Interviewer: What is the target, and where is its site?

Designer: It is bacteriohemerythrin from Thermosynechococcus. The site is a helical surface with an aromatic patch beside an acidic strip. Every structure and outcome here is a prediction, with no measurement behind it.

Interviewer: The target sequence is: MALTYFEWTDELKTGVAMIDAHHRELVEAVNDLAGAINRGEGRGAIQRLLAFLRYYAEWHFEKEESCAHQAQCPLAETNCQAHRQFLTLLQDFQSAYRQSPEDESLPTRLHESLANWLVSHIMKIDKKIGEYLNAQSPASS

The starting minibinder, 63 residues long, is: QSLDELQLRMFRTFRRLLKNGPSERDPVFREMAEIVRESRPKRPLRKRYDALRAFARKHYPNQ

Predicted complex (target, then binder):
């Protein structure tokens, strides 16, 4: 069964333009993974997409955490903890994928975990951080 | 915020190159990944982005 693409919608917007731009690229990367799986692309393509996702997520998380920390957002620590869990998820899947080349279900399970995590994280945490940031000093923009 | 925009452009370029990129075993893949991967690079971000663009022109002239 083909994996469903993750649609970027206004409901995902945090209201912070920089964060929203970062999230849109992340959604596109998750969709690239679904596309590669649906087309039956080889392990190299999947591994390249995982490498991108890890480097991009690390960079994005650092930027988002810095913004939340500088603003003294009450959710700053909760956000950091959620981000660590995501990076652990990626590392665990990368390790399993290297160790079990015959397990064709791993990329599909990773994609499902990433998509579910991303929507939940944005809706539950990032949007609240965005509201907090905008309430404090959006006037500089 | 211009540094964030430059970093985003570098990652956007990296993602685009990966869609038509080399095999994971190709030395070209490792070179590209090294340009992007540095978390504390000795070279300025502009130099790294310029290197990725030069790499893309050399190895993927139609992208």
């Amino acid at each position: 069964m083909a994996l469903t693409y993750f649609e970027w919608t206004d409901e995902l917007k945090t209201g912070v333009a920089m964060i929203d731009a970062h999230h849109r690229e992340l959604v596109e990367a998750v969709n690239d993974l679904a596309g590669a799986i649906n087309r039956g692309e080889g392990r190299g393509a999947i591994q390249r997409l995982l490498a991108f996702l890890r480097y991009y997520a690390e960079w994005h998380f650092e930027k988002e955490e810095s913004c939340a920390h500088q603003a003294q957002c009450p959710l700053a620590e909760t956000n950091c903890q959620a981000h660590r869990q995501f990076l652990t998820l990626l590392q665990d899947f990368q390790s399993a994928y290297r160790q079990s080349p015959e397990d064709e279900s791993l990329p599909t399970r990773l994609h499902e975990s990433l998509a579910n995590w991303l929507v939940s994280h944005i809706m539950k945490i990032d949007k609240k951080i965005g509201e907090y940031l905008n309430a404090q000093s959006p006037a500089s923009s | 915020q211009s540094l964030d925009e430059l970093q985003l452009r570098m990652f956007r370029t990296f993602r685009r190159l990966l869609k038509n990129g080399p095999s994971e075993r190709d030395p070209v893949f490792r070179e590209m990944a090294e340009i992007v991967r540095e978390s504390r690079p000795k070279r300025p971000l502009r130099k790294r982005y310029d290197a990725l663009r030069a790499f893309a022109r050399k190895h993927y002239p139609n992208q």

How do they meet?

Designer: Mostly through the binder's first helix. Its L8, F11, F14 and L18 cover the target's aromatic F52, Y56 and W59, while its R12, R15 and K19 form salt bridges along the target's acidic E25, E28 and D32.

Interviewer: Do the binder replacements D4Y, G21Y and F29W improve recognition of the target?

Designer: No, predicted recognition is far worse. Originally, binder D4 rests against target M18, and F29 and loop residue G21 lie by target R48. The variant has no reliable placement, so its contacts cannot show which replacement is responsible.

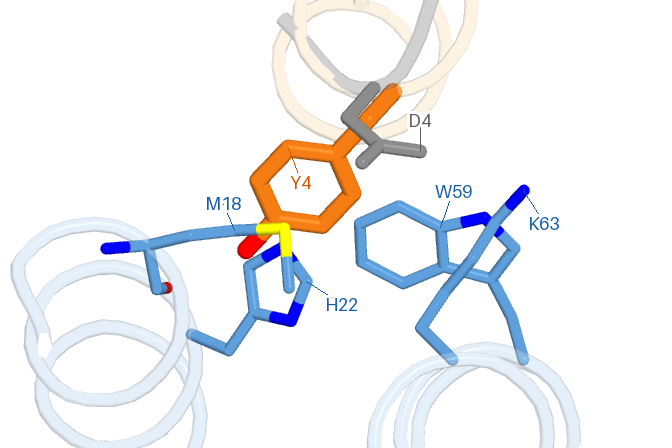
D4Y overlaid on the earlier pose, with the old side chain gray, the new one orange, and target M18, H22, W59 and K63 blue. Throughout, dashed lines are the polar contacts of just the one model drawn; a bond that most other predictions lack is treated as absent in the text.

Interviewer: Quick check on R15T, K19E and F29V: gain, loss, or wash?

Designer: A large predicted loss, with no convincing pose. Threonine cannot reproduce binder R15's salt bridges, and K19E puts an acid where lysine pairs with target D32. A poorer charge match is a likely cause, though F29V may contribute.

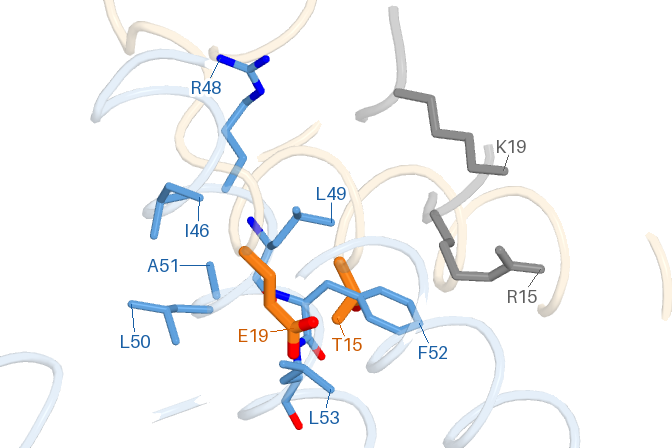
R15T and K19E overlaid on the earlier pose, with target residues I46 through L53.

Interviewer: Are L8K, K19R and G21E a gain-of-affinity combination?

Designer: No, predicted affinity falls sharply, and the binder's position becomes uncertain. Its L8 nestles among target A21, H22, Y56 and W59, where burying a charged lysine is plausibly costly, but that replacement is not isolated.

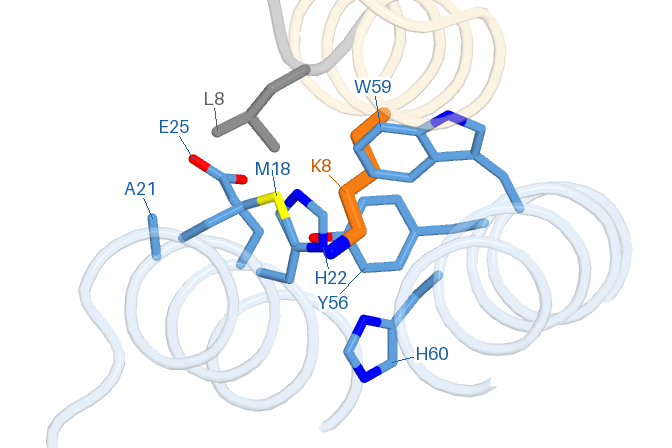
L8K overlaid on the earlier pose, with target residues including A21, H22, Y56 and W59.

Interviewer: Do F11M, L18V and S23A confer better recognition?

Designer: No, modelled recognition is about the same, so the starting design stays. Binder M11 keeps target Y56 and W59 and trades F52 for Y55. Binder V18 touches target R48, L49 and F52, and A23 makes a backbone hydrogen bond to that arginine. These hydrophobic exchanges seem tolerable together.

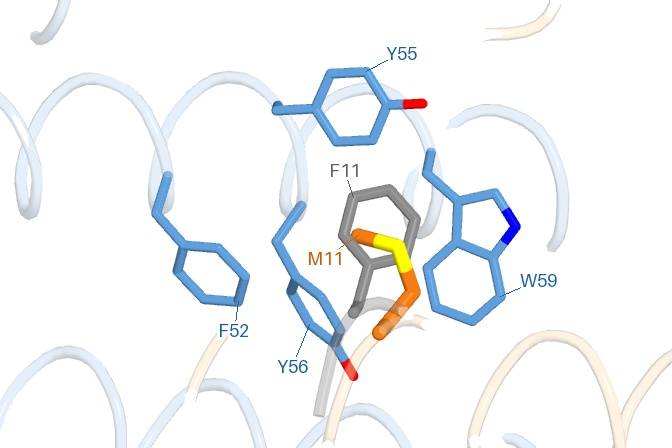
F11M with target F52, Y55, Y56 and W59.

Interviewer: A51G in the binder: gain, loss, or wash?

Designer: A large predicted gain, making this the best design so far. The alanine, in helix 3, has no steady target contact, and glycine only grazes target Y55. But the pose shifts: binder R37 leaves Y55, binder R48 hydrogen-bonds to it, and binder L52 presses against it. Binder F55 also meets target A51. Removing a methyl group may let helix 3 settle closer.

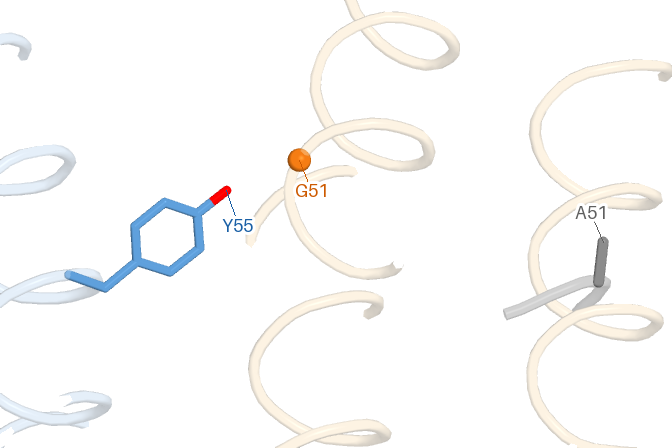
A51G with target Y55, the old binder overlaid on the new pose.

Interviewer: On that background, do F11L, R12T and Y60H raise affinity?

Designer: No, computed affinity drops steeply, and no dependable pose emerges. In the best design so far, binder F11 spans the aromatic patch, R12 pairs with target E25, and Y60 hydrogen-bonds to target R48. Shortening all these side chains probably removes too much support.

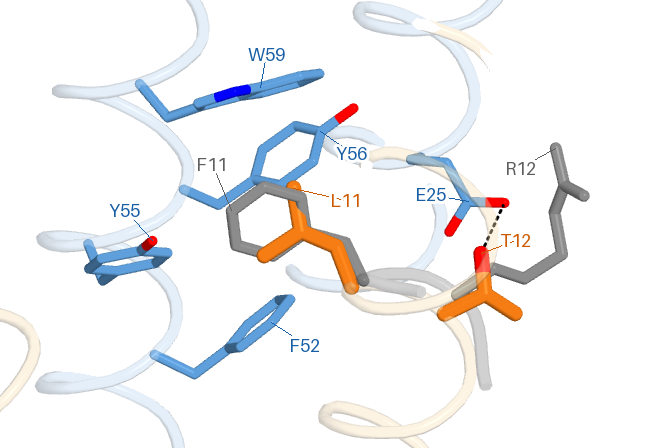
F11L and R12T with target E25, F52, Y55, Y56 and W59.

Interviewer: Does recognition improve with F55L, H59Y and N62G?

Designer: No, it is predicted to worsen greatly. Beforehand, binder F55 lies against target A51, F52 and Y55, and binder H59 against target R48 and A51. Neither new side chain holds a contact, and position 62 has none either way. The pose moves and binder R48 and L52 leave target Y55, suggesting that helix 3 loses its hold.

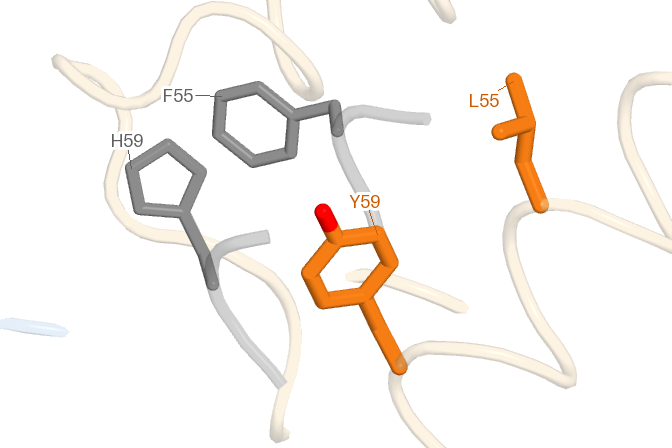
F55L and H59Y, the old binder overlaid on the new pose, with no target residue near enough to draw.

Interviewer: Gain, loss, or wash for Q7E, S23G and E38R?

Designer: A predicted gain, and all are carried forward. Binder E7 keeps glutamine's hydrogen bond and packing with target W59 and adds a salt bridge to target K63. Binder L18 also reaches target R48. Positions 23 and 38 make no lasting contact, but could still share the credit.

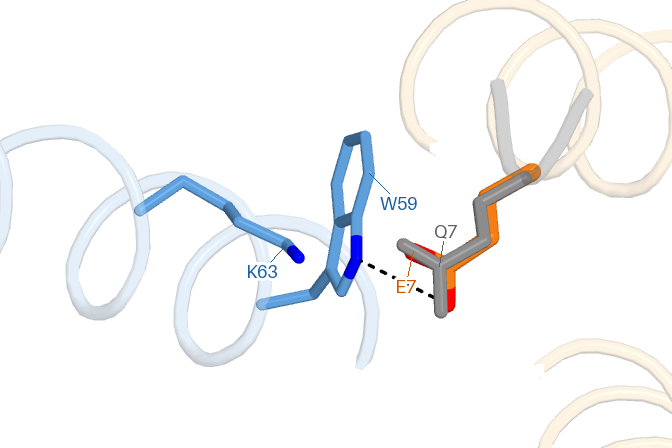
Q7E with target W59 and K63.

Interviewer: Do L8K, F11V and R12Y increase affinity?

Designer: No, expected affinity is far lower, and the pose is unresolved. Together they put charge at binder L8's packed position, shrink F11 over the aromatic patch and remove R12's charge opposite target E25. Any of these could hurt.

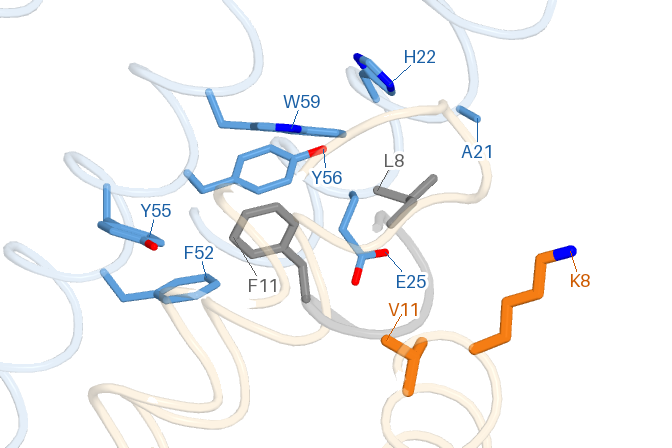
L8K and F11V overlaid on the earlier pose, with target residues including H22, E25, F52, Y56 and W59.

Interviewer: Does F14M alone improve recognition?

Designer: No, predicted recognition is much worse, with no trustworthy placement. Binder F14 leans on target F52. Methionine is also hydrophobic, so the inference is that this position needs the ring's flat, rigid shape.

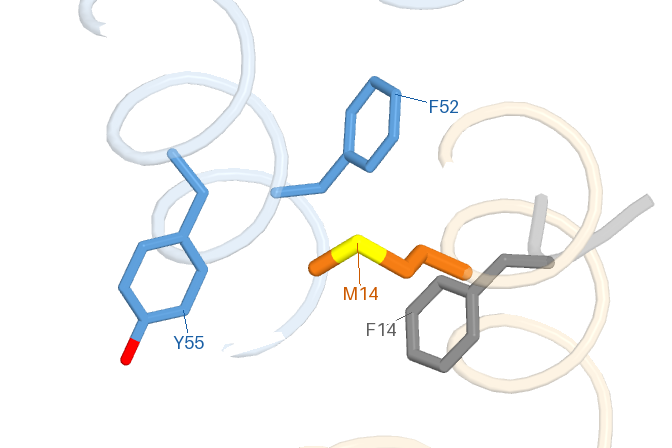
F14M with target F52 and Y55.

Interviewer: Quick check on D4H, R15M and H59S: gain, loss, or wash?

Designer: A heavy predicted loss, leaving the pose in doubt. Methionine cannot replace binder R15's salt bridges to target E25 and D32. That may explain it, although binder D4's contact with target M18 and H59's with target R48 are also at stake.

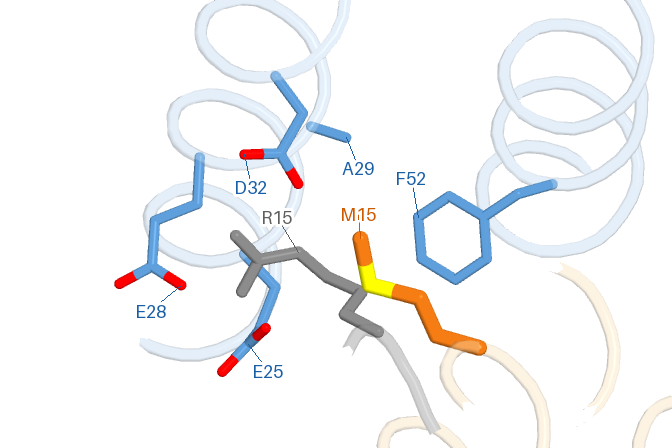
R15M with target E25, E28, A29, D32 and F52.

Interviewer: Are E7Q, M32I and R46Q a gain-of-affinity set?

Designer: No, modelled affinity is greatly reduced. Binder Q7 keeps target W59 but gives up the bridge to K63. Binder positions 32 and 46 have no steady target contact before or after, yet the pose shifts: binder R48 and L52 lose target Y55, and F55 loses target A51. An indirect effect on helix 3 is possible.

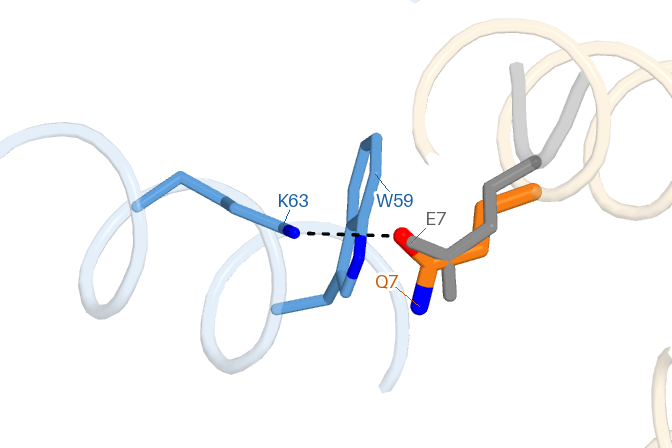
E7Q with target W59 and K63.

Interviewer: Does E7Q with R25M and K47R improve recognition?

Designer: Yes, predicted recognition improves, giving a new best design so far. The bridge to target K63 again disappears, so it is evidently dispensable. Binder L18 loses target R48, and positions 25 and 47 make no steady contact in either form. The contacts do not explain this gain.

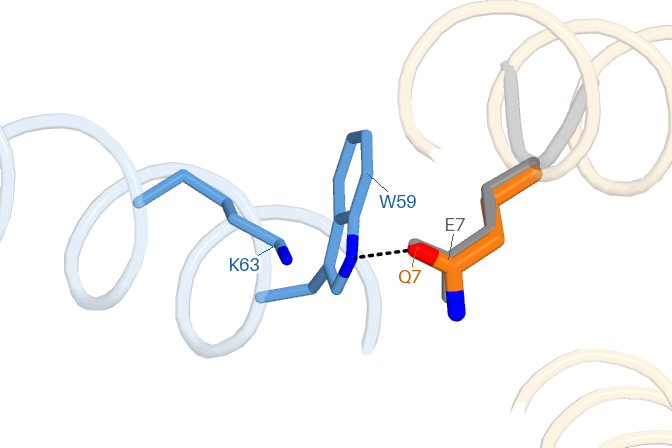
E7Q in this variant, beside target W59 and K63.

Interviewer: And Y60E: gain, loss, or wash?

Designer: A large computed loss. Binder Y60, in a loop, lies against target R48 and hydrogen-bonds to it. Glutamate holds no contact despite its complementary charge. As the pose shifts, binder F14 loses target F52, and binder R48 and L52 lose target Y55. The tyrosine's reach and ring seem to steady the wider interface.

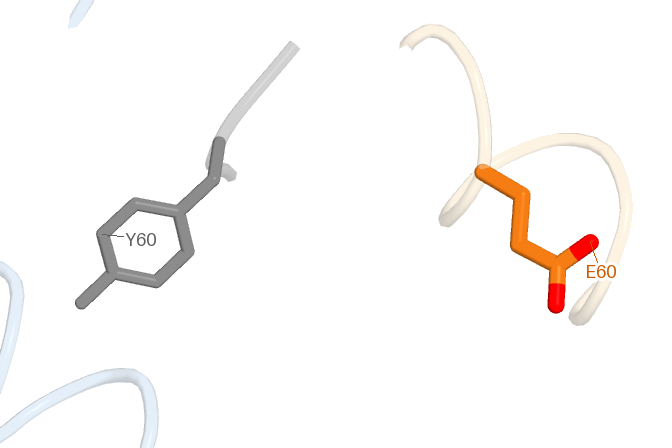
Y60E, the old binder overlaid on the new pose, with no target residue near enough to draw.

Interviewer: Do D4L, L8N and F11V strengthen affinity?

Designer: No, predicted affinity falls. Binder L4 keeps target M18 but exchanges H22 and W59 for A17 and A21. Binder N8 only brushes target A21 and E25, while V11 touches E25 and Y56 and loses the other aromatics. Binder Q7 also leaves W59. Thinner coverage of the aromatic patch is a likely reason.

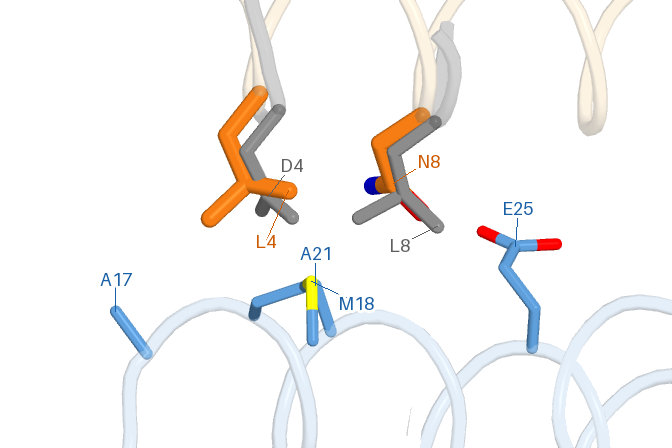
D4L and L8N with target A17, M18, A21 and E25, the old binder overlaid on the new pose.

Interviewer: Do L8Y, R48N and F55V confer improved recognition?

Designer: No, modelled recognition is far worse. Binder Y8 keeps most of leucine's neighbours but loses target Y56. Binder N48 lacks arginine's hydrogen bond to target Y55, and V55 touches target R48 and A51 while missing F52 and Y55. Weaker helix 3 contacts may matter, though no replacement is isolated.

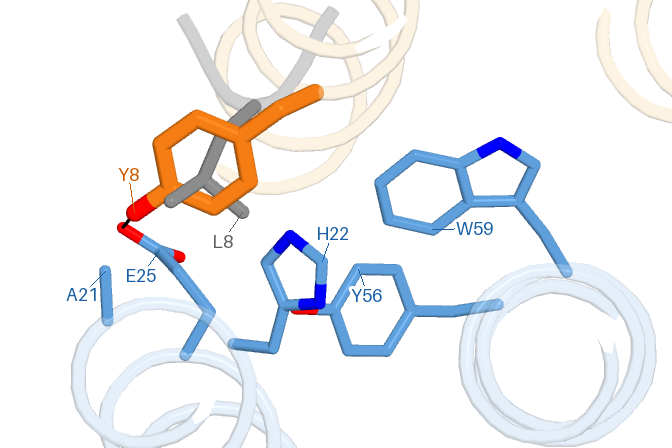
L8Y with target A21, H22, E25, Y56 and W59.

Interviewer: Which design is best overall?

Designer: The one carrying S23G, R25M, E38R, K47R and A51G, with position 7 back to glutamine. It is predicted to be far better than the start, with a confidently modelled interface. Its sequence is: QSLDELQLRMFRTFRRLLKNGPGEMDPVFREMAEIVRRSRPKRPLRRRYDGLRAFARKHYPNQ

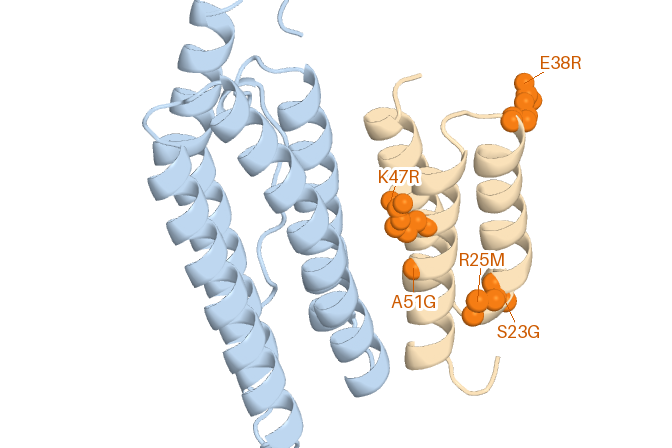
The whole final complex, with the target pale blue, the binder pale orange, and side chains that differ from the start as orange spheres.

Interviewer: What does this target want from a binder?

Designer: The predictions favor a first helix with leucine at 8, a large hydrophobic side chain at 11, phenylalanine at 14 and an aliphatic one at 18, covering the target's aromatic patch. Alongside, positive R12, R15 and K19 face the acidic strip, while D4 and Q7 hydrogen-bond to target H22 and W59 respectively.

They also favor glycine at binder position 51, with binder R48, L52 and F55 gathered around target Y55, and binder H59 and Y60 against target R48. Single replacements give the clearest support to F14, G51 and Y60, arguing against methionine, alanine and glutamate there. With less certainty, because the changes come in groups, the predictions favor avoiding lysine or asparagine at 8, valine at 11, smaller side chains at 55, and any loss of positive charge opposite the acidic strip.